User: What is the target, and where does the binder sit?

Target sequence: MNSETTQKLVEAARAAAAAAYAPYSRYHVGAALLTSSGEIVTGCNVENSSFGLSICAERSAVFTARGRMPIDQETAPLAGVAIHSPGPAMPWPCGACRHVLHEFAPASMPVIVDGPDGTFDTTLGELLPHAFRLETE

Starting nanobody: QVQLVESGGGLVQPRGSLRLSCAASGFTFSRALMSWYRQAPGKEREMVSTIVIRDGLTNYSDSVKGRFTISRDNAKNTVYLHMNSLKPEDTAVYYCNAFWRGEDPWGQGTQVTVSS

Model: The target is a bacterial cytidine deaminase. The site spans a helix carrying K8, E11, A12 and A15, strand residues including L34, G38, I40 and T42, and R68 on another helix. All structures and binding effects here are computed estimates, presumably reasonable but not measured. Numbering runs sequentially along each chain, not by an antibody scheme.

User: The first trial swaps the binder's R101 for lysine. Is R101K predicted to bind more strongly or more weakly?

Model: Neither; about equally. This CDR3 residue hydrogen-bonds to target G38 backbone to backbone, which lysine does too. The start remains the parent sequence, the best so far and the basis for the next swap.

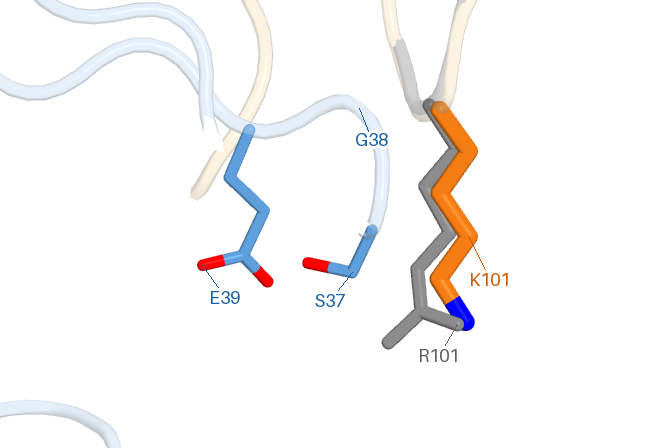
R101K near target S37, G38 and E39, with the old side chain gray, the new orange and target residues blue. Each close-up shows one of several predicted models, with close polar atoms joined by dashes; a bond that most other predictions lack is treated as absent in the text.

User: Which better describes W100S in the predictions, a stronger binder than the parent sequence or a weaker one?

Model: A weaker one is predicted, so it is dropped. W100 in CDR3 only grazes target G38, yet the serine variant has no reliable placement. The contacts don't explain this.

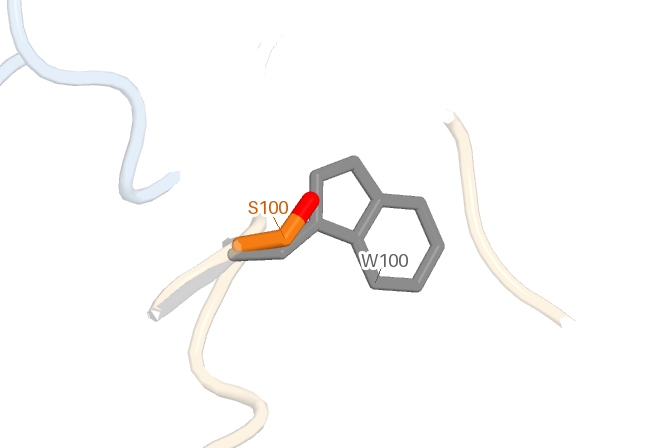
W100S, overlaid on the parent pose.

User: Would one expect D55Q to bind less well?

Model: Yes, weaker binding is predicted. D55 in CDR2 hydrogen-bonds to target T42 and forms a salt bridge with target R68. Glutamine lacks the charge, which may be why its pose is uncertain. D55 stays.

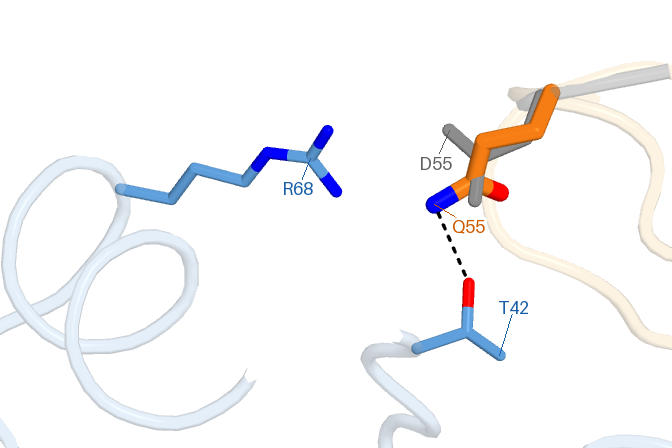
D55Q beside target T42 and R68.

User: Pick the word for L33Q's predicted binding: stronger or weaker?

Model: Weaker, so L33 stays. This CDR1 leucine rests against target K8 and I40. The variant has no dependable pose; a polar amide probably suits isoleucine and lysine's hydrocarbon stem poorly.

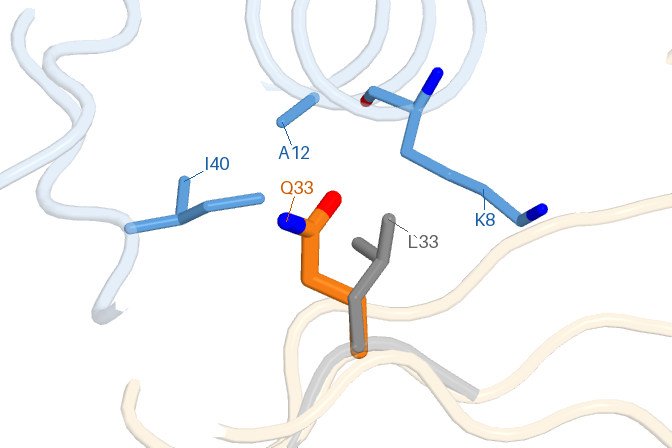
L33Q overlaid on the parent pose, with target K8, A12 and I40.

User: Is L57I with N97W predicted to make a stronger or a weaker binder?

Model: A weaker one in the prediction, and neither swap is kept. L57 in CDR2 covers target A15 and A16, while N97 in CDR3 hydrogen-bonds to target K8. The variant's placement is unclear. Tryptophan may crowd K8, but either swap could be responsible.

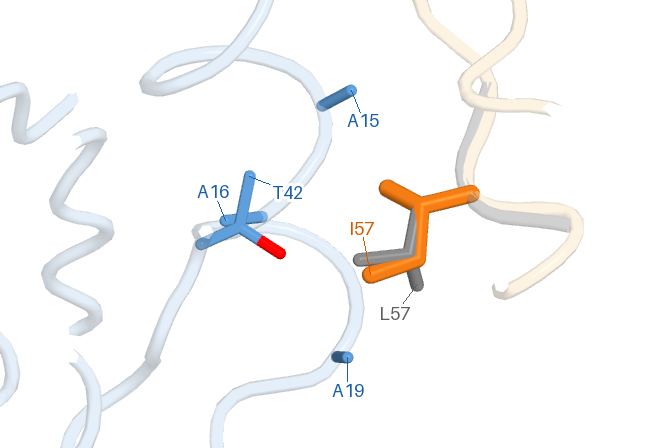
L57I overlaid on the parent pose, with target A15, A16, A19 and T42.

User: Should one expect D104N to bind less well?

Model: Yes, weaker binding is expected. D104 in CDR3 forms a salt bridge with target K8 while lying near the like-charged target E4. Asparagine gives no settled pose, suggesting that the attraction outweighs the repulsion. D104 is retained.

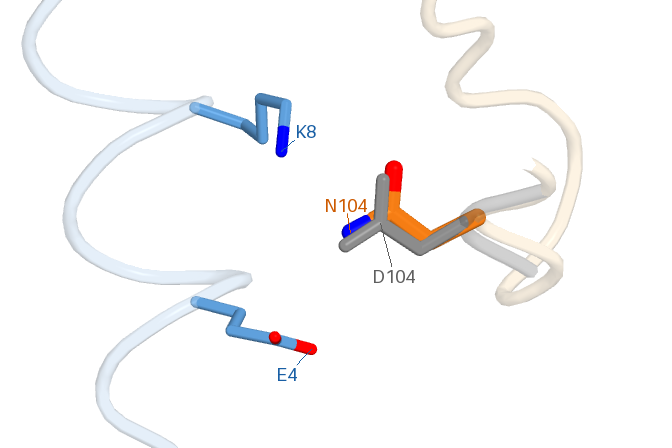
D104N overlaid on the parent pose, with target E4 and K8.

User: Is modelled binding stronger or weaker with G102L?

Model: Stronger. G102 in CDR3 makes a backbone hydrogen bond with target G38; leucine instead nestles against target L34 and G38. Burying more nonpolar surface probably accounts for the gain. G102L joins the parent sequence.

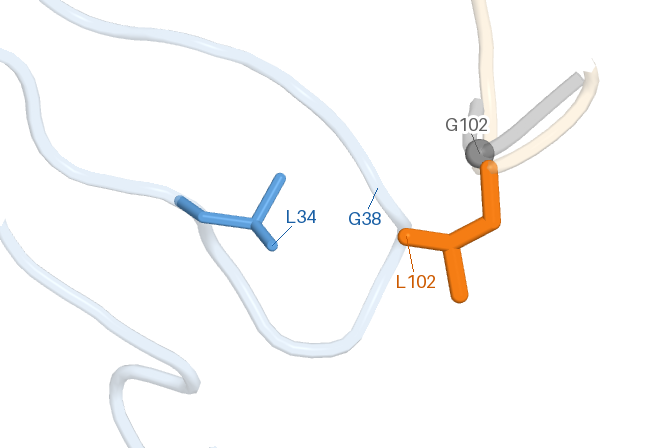
G102L beside target L34 and G38.

User: Which describes T28D as modelled, a stronger binder or a weaker one?

Model: A stronger one, by prediction, and it is carried forward. Neither residue at this CDR1 position makes a steady target contact. Binder N59 gains packing against target R14, but the contacts offer no direct explanation.

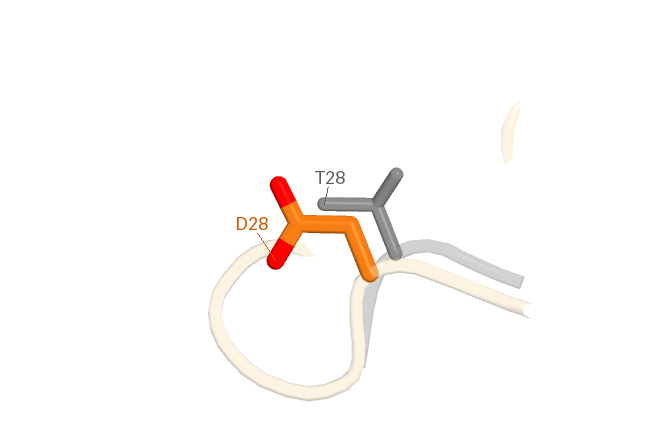
T28D in close-up.

User: Would poorer binding be expected from D55Y with D104Q?

Model: Yes, far poorer binding is predicted, so both are discarded. In the parent sequence, D55 hydrogen-bonds to target T42 and D104 pairs with target K8. The variant cannot be placed reliably. Both positions have already fared badly without aspartate, though their shares here are unknown.

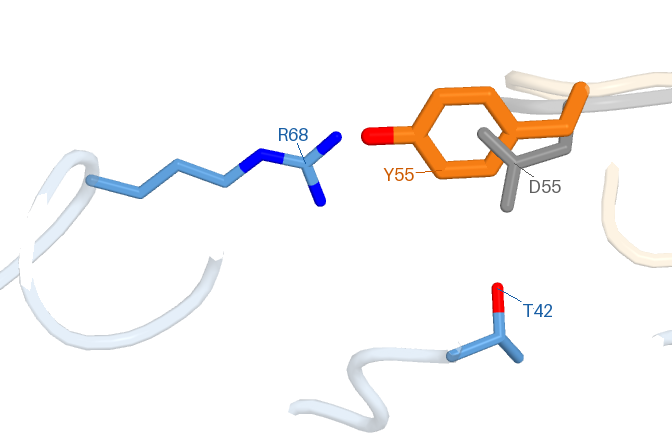
D55Y overlaid on the parent pose, with target T42 and R68.

User: Stronger or weaker: what is predicted for R54E with F99M?

Model: Much weaker, and neither is kept. R54 in CDR2 leans on target R68 despite their like charges, and F99 in CDR3 sits among target T5, K8, L34 and I40. Glutamate looks complementary to R68, yet no trustworthy pose emerges. Losing the aromatic ring may be costly, but this trial doesn't isolate it.

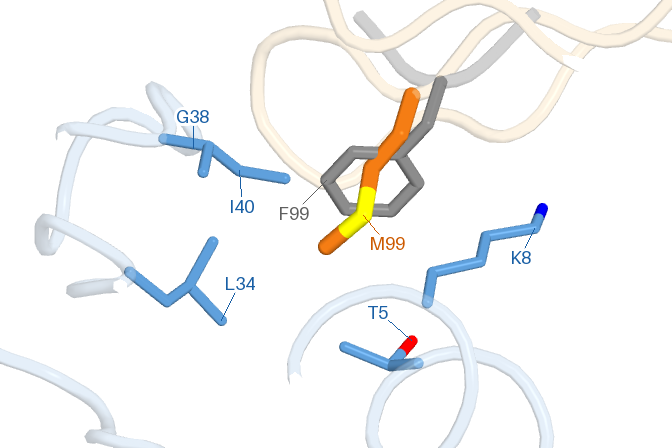
F99M among target T5, K8, L34, G38 and I40.

User: Is R31N with T58I predicted to be a stronger or a weaker binder than the parent sequence?

Model: A stronger one, as computed, so both are carried forward. R31 in CDR1 forms a salt bridge with target E39, whereas asparagine has no lasting contact. Binder position 58 in CDR2 only brushes target A15 either way. These contacts don't account for the gain, and neither swap can be credited alone.

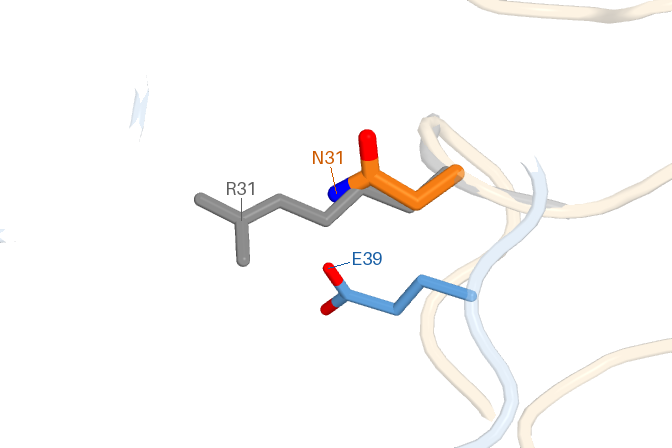
R31N beside target E39.

User: Would L33T with R101L be expected to bind less well?

Model: Yes, much weaker binding is expected, and the parent sequence stands. L33 contacts target K8 and I40, and R101 now has a salt bridge to target E39 besides its backbone bond to G38. The variant's pose is unresolved. Reduced nonpolar packing, the lost charge or both could be responsible.

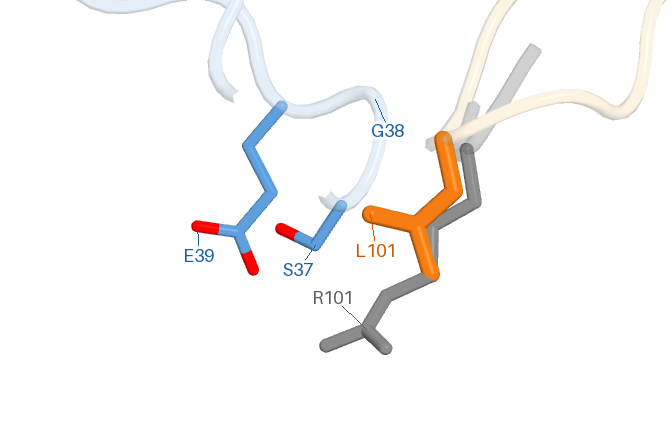
R101L overlaid on the parent pose, with target S37, G38 and E39.

User: Which word fits T50W's predicted binding, stronger or weaker?

Model: Weaker, by a wide margin, so T50 stays. This small CDR2 residue lies against target E11. Tryptophan yields no credible placement, probably because it is too bulky to fit against the helix.

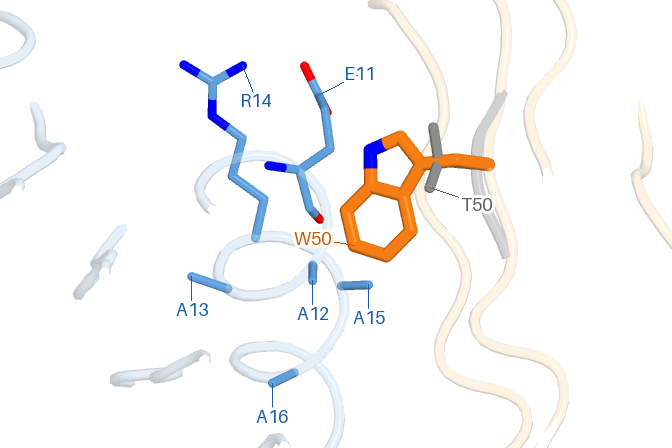
T50W overlaid on the parent pose, with target E11 through A16.

User: Is F99L with L102G modelled as a stronger binder or a weaker one?

Model: A far weaker one in the prediction; neither is adopted. F99 and L102 both touch target L34, with F99 also reaching target T5, K8 and I40. The variant has no clear pose. L102G undoes an earlier gain, and leucine may fill the ring's space poorly, though F99L is not tested alone.

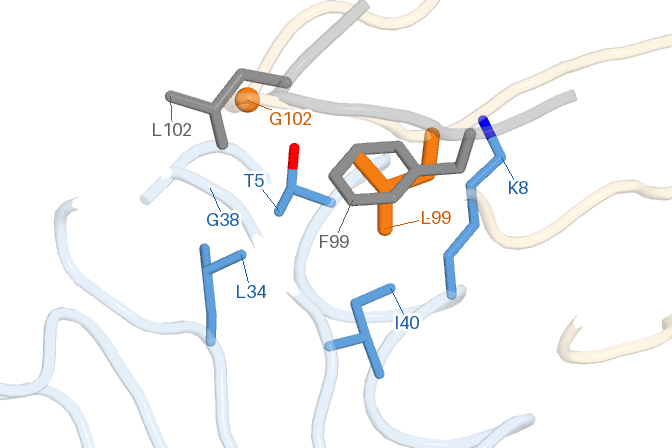
F99L and L102G with target T5, K8, L34, G38 and I40.

User: Would weaker binding be expected from L57G with N97D?

Model: Yes, weaker binding is predicted, and both are dropped. D97 turns the hydrogen bond with target K8 into a salt bridge, but G57 merely skims target A15, where leucine covers A15 and A16. Elsewhere, binder L33 shifts from target I40 to A12, binder D55 loses its salt bridge to target R68, and binder F99 leaves target T5. These losses plausibly outweigh the new charge pair.

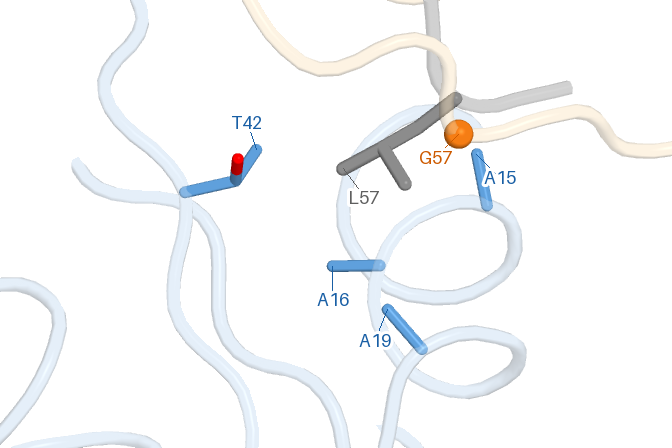
L57G near target A15, A16, A19 and T42.

User: Is computed binding stronger or weaker for I58V with N97K?

Model: Far weaker, so the parent sequence is unchanged. The binder adopts a different pose, with V58 grazing target R26 and K97 making no steady contact. Lysine may be repelled by target K8, the partner of N97, though the swaps aren't separated.

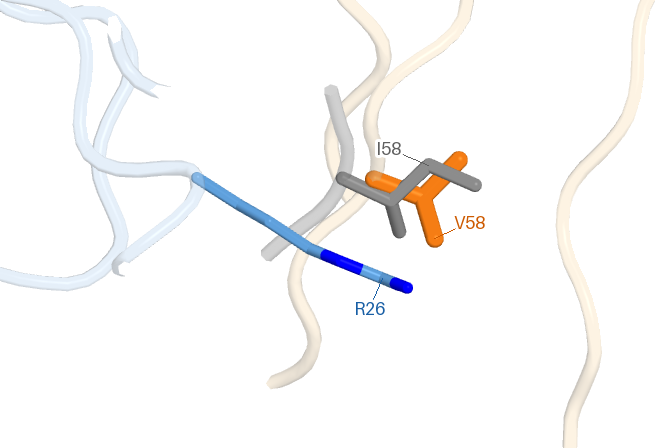
I58V near target R26, with the parent binder overlaid on the new pose.

User: Which design ranks best overall?

Model: The one carrying T28D, R31N, T58I and G102L. It is predicted to bind far better than the start, and its interface is modelled with confidence.

Its sequence: QVQLVESGGGLVQPRGSLRLSCAASGFDFSNALMSWYRQAPGKEREMVSTIVIRDGLINYSDSVKGRFTISRDNAKNTVYLHMNSLKPEDTAVYYCNAFWRLEDPWGQGTQVTVSS

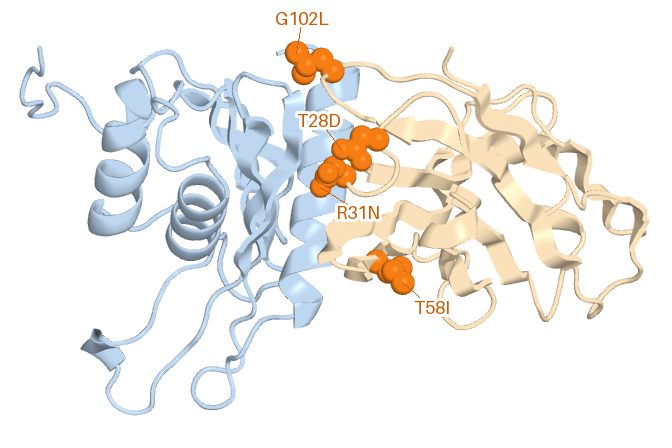
The whole final complex, target pale blue and binder pale orange, with side chains that differ from the start as orange spheres.

User: What does this target want from a binder?

Model: The predictions favor nonpolar cover for target L34 and I40, supplied by binder L33, F99 and L102, and for the helix alanines, supplied by V52 and L57. They favor polar partners around target K8: a negative charge at binder 104 and hydrogen bonds from Y37 and N97. Aspartate suits binder 55, facing target T42 and R68. Binder 101 bonds through its backbone and accepts lysine in the starting design, while its arginine also reaches target E39 in the best one.

They also favor W100, D28 and the N31 and I58 pair, for reasons the contacts leave open. The evidence at 57, 97 and 99 comes from paired swaps, and Y37 and V52 are never varied, so those preferences are less certain.

The predictions argue against neutralizing D55 or D104, making position 33 polar, shrinking W100, adding bulk at 50 and, probably, placing a positive charge beside target K8.